Substitutions in an antibody Fv against the YdaS antitoxin

The target is the YdaS antitoxin of the YdaST toxin-antitoxin system from Burkholderiales, possibly a single domain of it: MDQFANTVIDRLGGTSAVARICECKPPSVHQWRTDGIPKPRLQFLRVAYPKAFEGLDHLKPAQPVAA

The starting Fv, with heavy (H:) and light (L:) chains each numbered sequentially and target residues left unprefixed, is: VH: QVQLPESGPRLVKPSETLSLTCSVSGESVSNSLSAWTWIRQHPGKGLEWIGNIFHKGVPVYSPSLKTRLTISIDTSKNQFYLRLNSATAADTAVYYCARIGGVGGPKDYDYYIMDVWGQGTTVTVSS VL: DIVMTQSPLSLPVTPGEPASISCRSSQSLLDYKGNNDLDWYLQKPGQSPQLLIYLASKRASGVPDRFSGSGSGTYFTLKISRVEAEDVGVYYCMQTVQPLYTFGQGTKVEIK

Here is the predicted structure of the unmutated complex.
């Protein structure tokens, strides 16, 4: 479960709304709730709908552990 | 096979608008899986990103150029454009357009790359 | 802005020998999914740039396996295991973690 993706999708009006915005199928967007928003879609959404991303800086990528 | 020839005036006078066209063939400029970009290269220097434009005509600009820069799409002509107002000699460069296409992912792309480039067009800003 | 700094800026090579180019970023290039958003391009003399490596380590289609990329966070390396004459040109790293995408200054690889 990707909390960042879920928050953005919900702020944009849910799975069907984001699918319409990105011109893709709703099951793909539903899967993003688990796998995260693909970078190509994320780059578009950040510039087209910047308000959906406000206050989310605390959601950072995991830091690698040295092998 | 996607192709991206650049075109426009090769000489621009200072204070005038630098205007370039990228003519896209082999793919629609409105494809939601692609984005389109302008890159420039000053004489004897490296590459500089200018900006992108996504489907639905949403642009992203380099902050250093943002106040003078417009990037736009015309879906009926299958073209996208660069307009840089108030040109100076510092805008002299080779200008490239490129497609930002996706790679990876089982159902959607995981990453964008600049996978197809135009041949470049030289623009000189001089009196 | 994320500043990308390449080293060396000029790299004379002998064909058949290995070559290595480094790229440092002023900020981490890890995206929120943990990928390193760092790409490598080659501009051969008189040509447009072409993609070599994306996501720090993945070879683009058609790129020979003598090219490899590695690194994480703020330090990345492009290696050519055995340089060929066709590998001359200027190599650029580029970050795509933020919309203000930036290139390194370039590394000119030439036959000595």
């Amino acid at each position: 479960m990707d909390q960042f993706a879920n928050t953005v999708i919900d702020r944009l009006g849910g799975t069907s709304a984001v699918a319409r915005i990105c011109e893709c199928k709703p099951p793909s967007v539903h899967q993003w709730r688990t796998d995260g928003i693909p970078k190509p879609r994320l780059q578009f959404l950040r510039v087209a709908y910047p308000k959906a991303f406000e206050g989310l800086d605390h959601l950072k990528p995991a830091q690698p552990v040295a092998a | 096979q996607v192709q991206l020839p650049e075109s426009g005036p090769r000489l621009v006078k200072p204070s005038e608008t630098l205007s370039l066209t990228c003519s896209v063939s082999g793919e629609s400029v409105s494809n939601s899986l692609s984005a389109w970009t302008w890159i420039r290269q000053h004489p004897g220097k490296g590459l500089e990103w200018i900006g992108n434009i996504f489907h639905k005509g949403v642009p992203v600009y380099s902050p250093s150029l943002k106040t003078r820069l417009t990037i736009s799409i015309d879906t009926s002509k299958n073209q996208f454009y660069l307009r840089l107002n108030s040109a100076t000699a510092a805008d002299t460069a080779v200008y490239y357009c490129a497609r930002i296409g996706g790679v990876g992912g089982p159902k959607d792309y995981d990453y964008y790359i600049m996978d197809v480039w135009g041949q470049g067009t030289t623009v000189t800003v001089s009196s | 802005d994320i500043v990308m700094t390449q080293s060396p800026l000029s790299l004379p090579v002998t064909p058949g020998e290995p070559a290595s180019i480094s790229c440092r970023s002023s900020q981490s290039l890890l995206d929120y999914k943990g990928n390193n958003d760092l790409d490598w391009y080659l501009q051969k003399p008189g040509q447009s740039p072409q993609l070599l490596i994306y996501l720090a380590s993945k070879r683009a289609s058609g790129v020979p396996d003598r090219f490899s990329g590695s690194g994480s966070g703020t330090y990345f390396t492009l290696k050519i295991s055995r340089v060929e004459a066709e590998d001359v040109g200027v190599y650029y790293c580029m970050q795509t973690v933020q919309p203000l995408y930036t290139f390194g200054q370039g590394t000119k690889v030439e036959i000595k």

All structures and binding outcomes are in silico predictions from a model's assessment of the interface, not measurements.

1. L:p.Gln98Arg changes a CDR-L3 residue that has no steady target contact. The design is predicted to bind worse than the starting baseline and is dropped. The model cannot place it confidently on the target, so contacts offer no explanation.

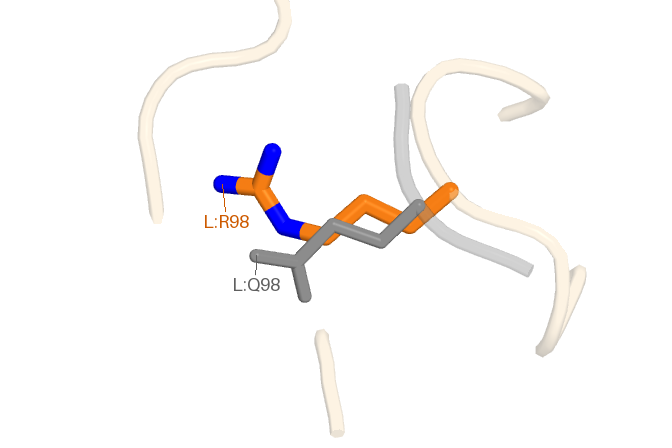
L:p.Gln98Arg, with no target residue near enough to draw; close-ups show the old side chain in gray, the new in orange and target residues in blue. Dashes in these pictures mark polar contacts in a single prediction; a bond that most other predictions lack is treated as absent in the text.

2. L:p.Asp31Gln replaces a CDR-L1 aspartate that only grazes Lys39. Predicted binding falls sharply, and the baseline stands. No reliable complex emerges. The negative charge may complement Lys39, or the aspartate may help shape the loop.

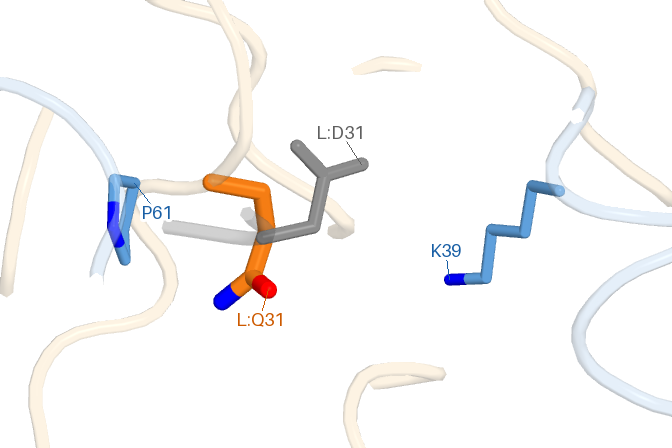
L:p.Asp31Gln overlaid on the baseline pose, with Lys39 and Pro61.

3. L:p.Tyr32Ile alters the next CDR-L1 residue, which packs against Phe4 and Leu42 and hydrogen-bonds to the Ile37 backbone. This design greatly underperforms in silico and is discarded. Its binding mode is uncertain, but a short, β-branched side chain may be unable to reach across this hydrophobic patch.

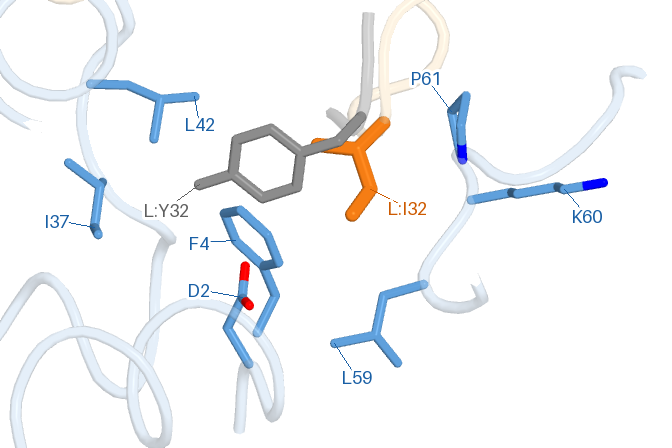
L:p.Tyr32Ile overlaid on the baseline pose, with nearby residues including Phe4, Ile37 and Leu42.

4. L:p.Thr96Ser removes a methyl group from a CDR-L3 residue that hydrogen-bonds to Lys39 through both backbone and side chain. The substitution is predicted to boost binding greatly and enters the baseline. Serine keeps both bonds and adds one from its backbone to Gln43. L:Lys33 now engages Gly36 and the Ile37 backbone, and L:Tyr101 packs against Gln43, although H:Lys56 loses its salt bridge to Glu23. Removing the β-branch probably lets the light chain settle closer.

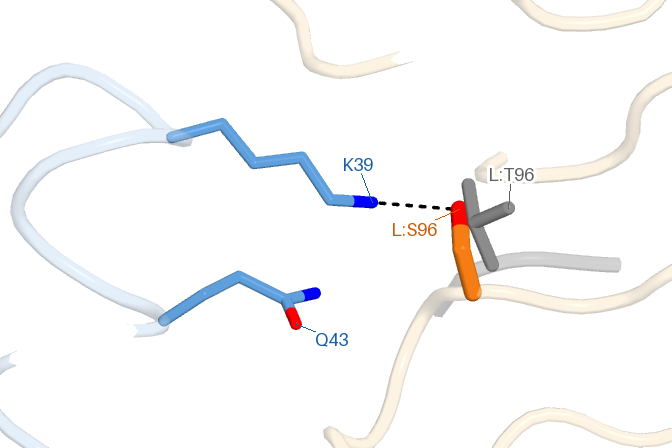
L:p.Thr96Ser, with Lys39 and Gln43.

5. L:p.Gln98Arg is now made alongside L:Ser96, on a baseline where the glutamine brushes Gln43. It is predicted to bind better and is carried forward. Arginine also only brushes Gln43. H:Lys56 gains a hydrogen bond to the Arg20 backbone, while the L:Ser96 side chain lets go of Lys39 and L:Tyr101 of Gln43. These shifts do not explain the gain, but the contrast with design 1 shows that a substitution's effect can depend on its background.

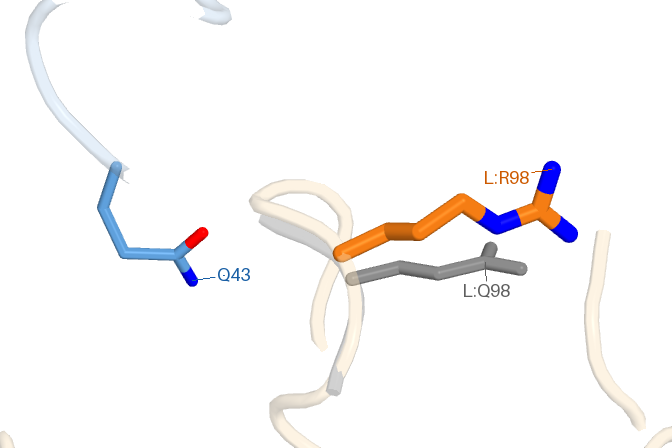
L:p.Gln98Arg, with Gln43.

6. L:p.Lys58Ser removes a positive charge from CDR-L2, at a position with no stable target contact. The design underperforms in silico and is not kept. Serine makes no lasting contact either. Elsewhere, H:Lys56 trades the Arg20 backbone for Glu23, L:Ser96 regains its side-chain bond to Lys39, and L:Lys33 loses the Ile37 backbone. The effect appears indirect, with no clear cause.

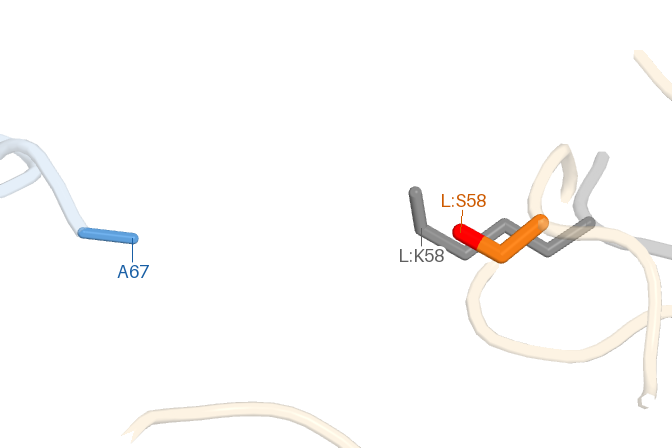
L:p.Lys58Ser, with Ala67.

7. H:p.Tyr109Leu replaces a CDR-H3 ring that rests against Pro40. Binding is predicted to diminish, so tyrosine stays. Leucine only skims Pro38 and Pro40, and restored light-chain contacts with Lys39 and Gln43 do not compensate. Aromatic faces stack well on proline, which probably favors the tyrosine.

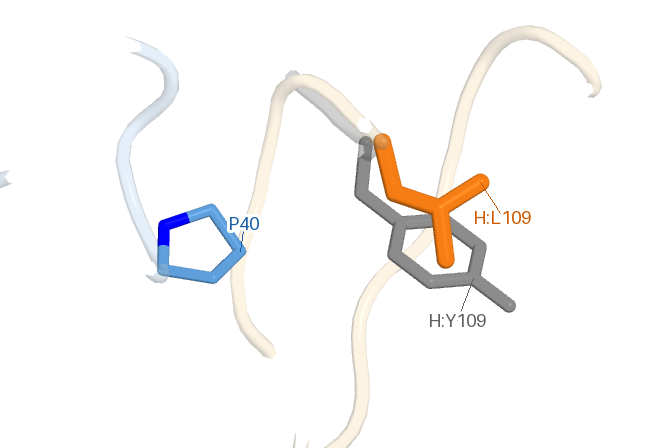
H:p.Tyr109Leu, with Pro40.

8. H:p.Phe54Tyr/H:p.Tyr112Glu changes two aromatic residues. H:Phe54, in CDR-H2, packs against the helical residues Gln43, Phe44 and Val47, and H:Tyr112, in CDR-H3, against Pro40 and Gln43. The pair outperforms the baseline in silico, and both are adopted. H:Tyr54 keeps the same partners, while H:Glu112 adds packing with Lys39. L:Ser96 recovers its side-chain bond to Lys39, and L:Arg98 packs against Arg46. An acid near Lys39 is plausibly favorable, although no salt bridge is modelled and neither substitution can be credited alone.

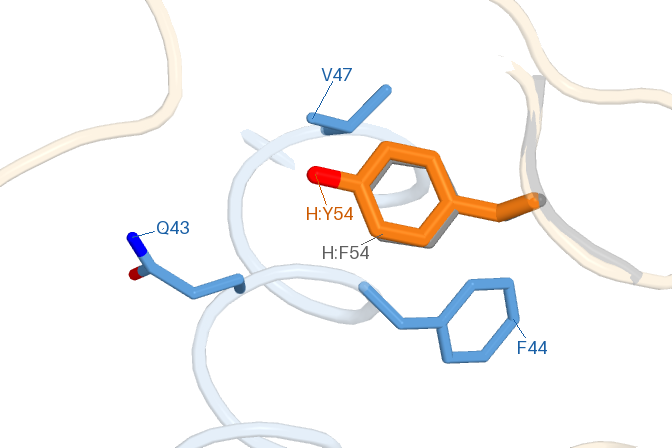
H:p.Phe54Tyr, with Gln43, Phe44 and Val47.

9. H:p.Tyr54Ile exchanges the ring lying on Gln43, Phe44 and Val47 for an aliphatic side chain. The design is predicted to bind far worse and is set aside. The model finds no dependable pose. Since phenylalanine and tyrosine both cover this helix surface, a broad, flat ring seems to matter more than hydrophobicity alone.

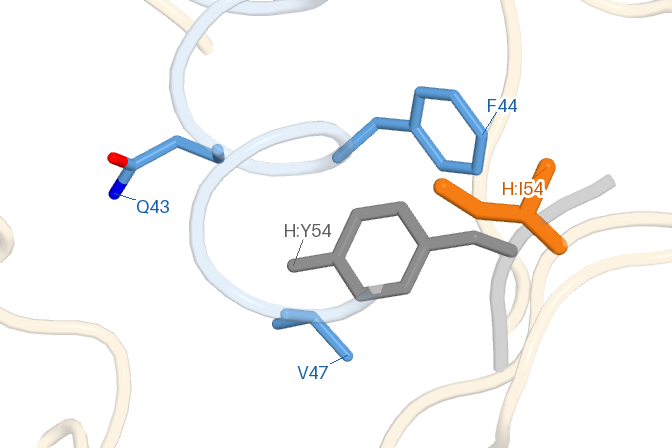
H:p.Tyr54Ile overlaid on the baseline pose, with Gln43, Phe44 and Val47.

10. L:p.Tyr32Met replaces a tyrosine that now packs against Asp2, Phe4 and Leu42 and hydrogen-bonds to Asp2 and the Ile37 backbone. Predicted binding is essentially unchanged, and the baseline keeps tyrosine. Methionine retains Phe4 and picks up Leu59 and Lys60, while L:Leu30 and L:Gly34 engage the target's C-terminal stretch. These contacts may offset the lost hydrogen bonds, and a long, flexible side chain may fit where isoleucine does not.

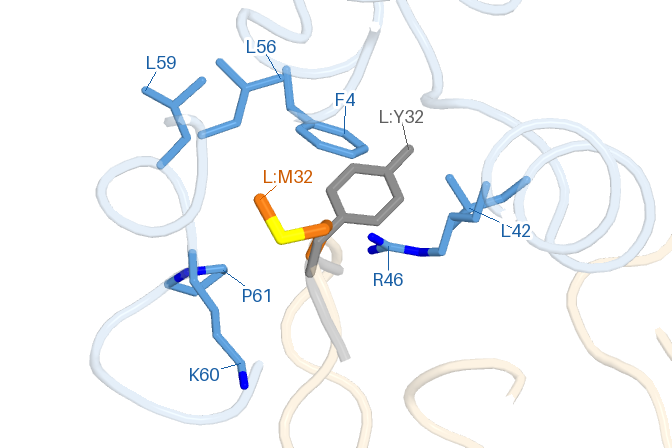
L:p.Tyr32Met, with nearby residues including Phe4, Leu42, Leu59 and Lys60.

11. H:p.Leu33Asn/L:p.Val97Leu alters a CDR-H1 leucine that packs against Arg41 and a CDR-L3 valine at the fringe of Lys39 and Gln43. Together they are predicted to diminish binding substantially, and neither is retained. H:Asn33 hydrogen-bonds to Arg41, and L:Leu97 remains peripheral. Despite some new heavy-chain contacts, H:Ser32 loses its side-chain bond to Arg41, H:Tyr54 loses Val47 and H:Lys107 loses Ser28. The heavy chain may be seated less well, but the two effects cannot be separated.

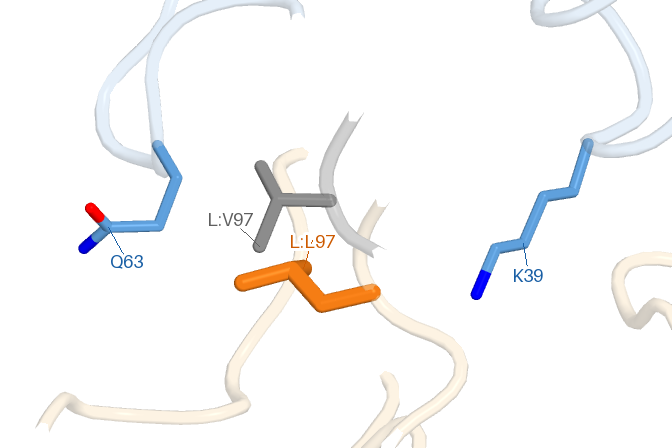
L:p.Val97Leu, with Lys39 and Gln63.

12. H:p.Glu112Ser/L:p.Tyr32His shortens the residue packed against Lys39, Pro40 and Gln43 and replaces the tyrosine spanning Asp2, Phe4, Ile37 and Leu42. The design underperforms by a wide margin in silico, leaving the baseline in place. H:Ser112 touches only Lys39. L:His32 keeps Phe4 and hydrogen-bonds to Arg46 but gives up its other partners, and L:Lys33 shifts from the Ile37 backbone to that of Asp35. Thinner packing at either site could be responsible.

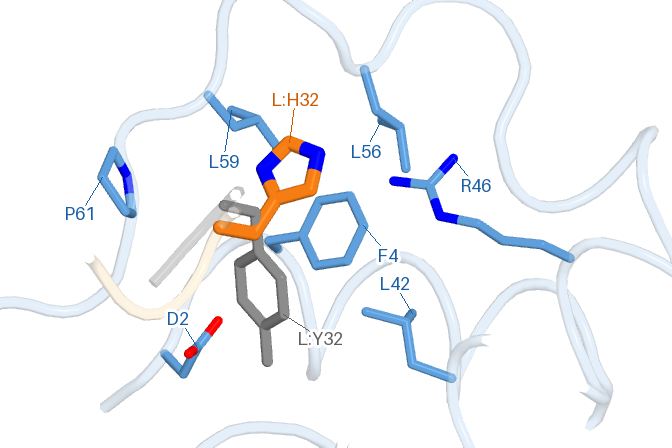
L:p.Tyr32His, with nearby residues including Asp2, Phe4, Leu42 and Arg46.

13. H:p.Ser32Tyr enlarges a CDR-H1 serine that packs against Glu23 and hydrogen-bonds to the Cys22 backbone and to Arg41. It is predicted to bind worse and is not adopted. Tyrosine merely packs against Arg41, displacing H:Leu33 from it, and H:His55 loses Ile21 and Glu23. The ring is probably too bulky for this close polar network.

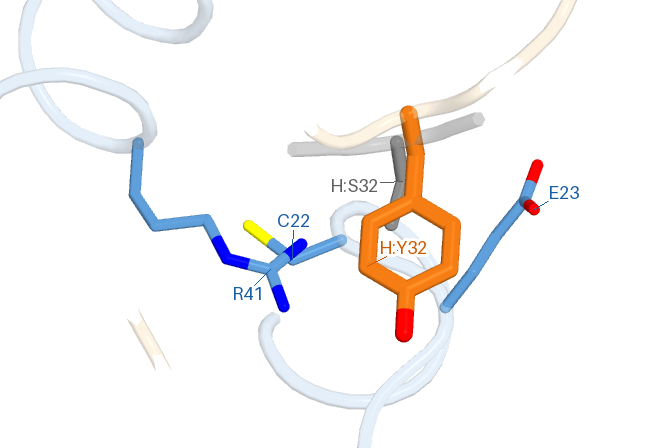
H:p.Ser32Tyr, with Cys22, Glu23 and Arg41.

14. H:p.Ser32Trp places tryptophan at the same site among Cys22, Glu23 and Arg41. This design also underperforms in silico, and serine remains. Tryptophan contacts only Arg41, with the same losses at H:Leu33 and H:His55, and a salt bridge between H:Lys56 and Glu23 does not make up for them. Both results suggest that the site suits a small hydrogen-bonding residue.

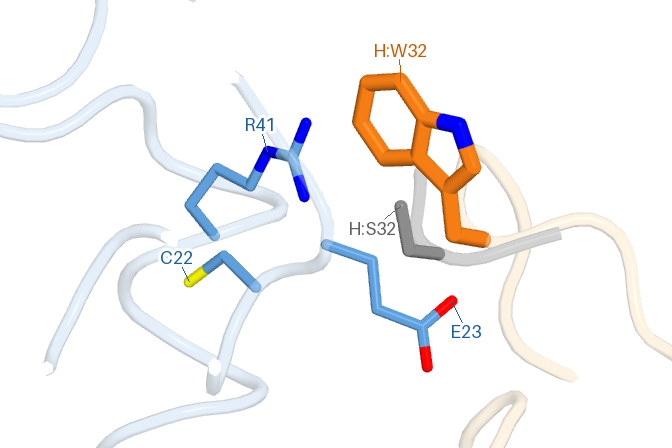
H:p.Ser32Trp, with Cys22, Glu23 and Arg41.

15. L:p.Gly34Ser/L:p.Ser96Gln changes a CDR-L1 glycine in glancing contact with Pro61 and Pro64, and the serine bonded to Lys39 and Gln43. The pair performs on a par with the baseline in silico and is not carried forward. L:Ser34 has no steady contact, whereas L:Gln96 reproduces the hydrogen bonds of serine. Unless the two effects cancel, L:96 tolerates a longer polar residue, consistent with branching rather than size being threonine's drawback.

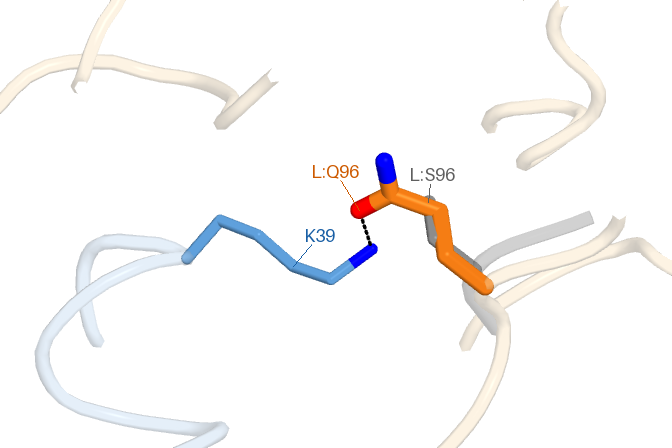
L:p.Ser96Gln, with Lys39.

16. H:p.Glu112Ser/L:p.Arg98Gln removes the glutamate lying against Lys39, Pro40 and Gln43, and reverts the arginine that packs against Arg46 despite their like charges. Predicted binding diminishes, so both baseline residues stay. H:Ser112 keeps Lys39 and hydrogen-bonds to Gln43 but loses Pro40, and L:Gln98 makes no stable contact. Hydrogen bonds from other residues to Asp2, Ile21 and Ser28 also disappear. The reversion may contribute, given design 5, but its share is unresolved.

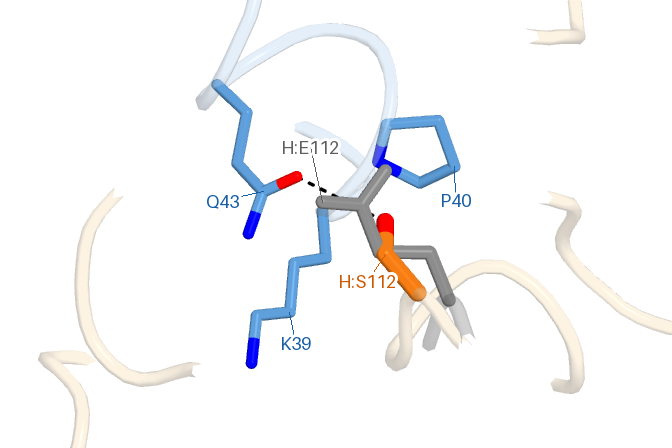
H:p.Glu112Ser, with Lys39, Pro40 and Gln43.

17. L:p.Tyr32Phe removes the hydroxyl from the ring that packs against Asp2, Phe4 and Leu42 and bonds to Asp2 and the Ile37 backbone. The design is predicted to bind about as well as the baseline, which is retained. Phenylalanine packs against Phe4, Leu56, Asp57, Leu59 and Lys60, and L:Leu30 engages Lys60 and Gln63. As with methionine, alternative packing appears to compensate for the missing hydrogen bonds.

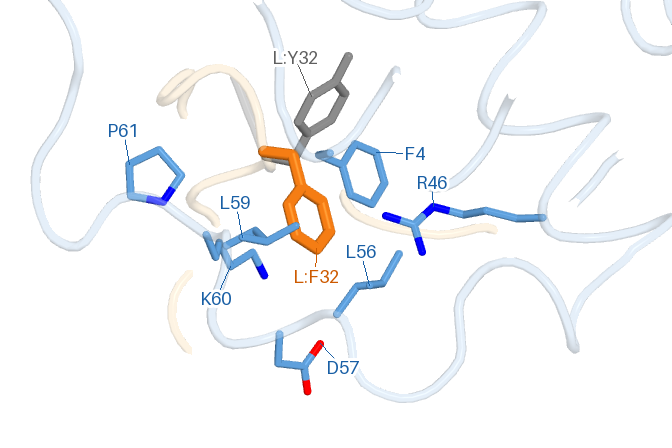
L:p.Tyr32Phe, with nearby residues including Phe4, Leu56, Asp57, Leu59 and Lys60.

The best design overall is design 8, which carries H:p.Phe54Tyr/H:p.Tyr112Glu/L:p.Thr96Ser/L:p.Gln98Arg. Its interface is modelled with confidence, and it is predicted to bind far better than the starting Fv.

Its sequence is: VH: QVQLPESGPRLVKPSETLSLTCSVSGESVSNSLSAWTWIRQHPGKGLEWIGNIYHKGVPVYSPSLKTRLTISIDTSKNQFYLRLNSATAADTAVYYCARIGGVGGPKDYDYEIMDVWGQGTTVTVSS VL: DIVMTQSPLSLPVTPGEPASISCRSSQSLLDYKGNNDLDWYLQKPGQSPQLLIYLASKRASGVPDRFSGSGSGTYFTLKISRVEAEDVGVYYCMQSVRPLYTFGQGTKVEIK

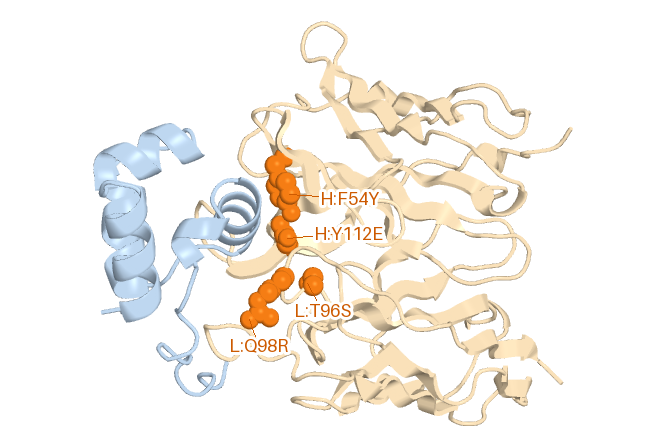
The final complex, with the target in pale blue, the binder in pale orange and side chains that differ from the start as orange spheres.

The predictions favor a binder centered on the target helix running from Lys39 to Ala48. An aromatic ring at H:54 covers Gln43, Phe44 and Val47, supported by H:Val58 and H:Val60, and another at H:109 rests on Pro40. Acidic residues meet the basic ones, with L:Asp37 paired to Lys39 and H:Asp108 to Arg41. L:Asp31 near Lys39 is worth keeping, and glutamate at H:112 is preferred in the combinations tried, although it is never changed alone.

L:96 is best served by a polar residue without a β-branch, such as serine, whose backbone can bond to Lys39 and Gln43. Arginine at L:98 helps with that serine present but not in the starting Fv. At the flanks, the predictions favor a small polar residue at H:32, between Cys22 and Arg41, and tyrosine, phenylalanine or methionine at L:32, against Phe4.

They disfavor isoleucine at H:54 or L:32, leucine at H:109 and bulky rings at H:32. They also caution against treating residues with little or no target contact as free to change, since substitutions at both L:Asp31 and L:Lys58 reduce predicted binding.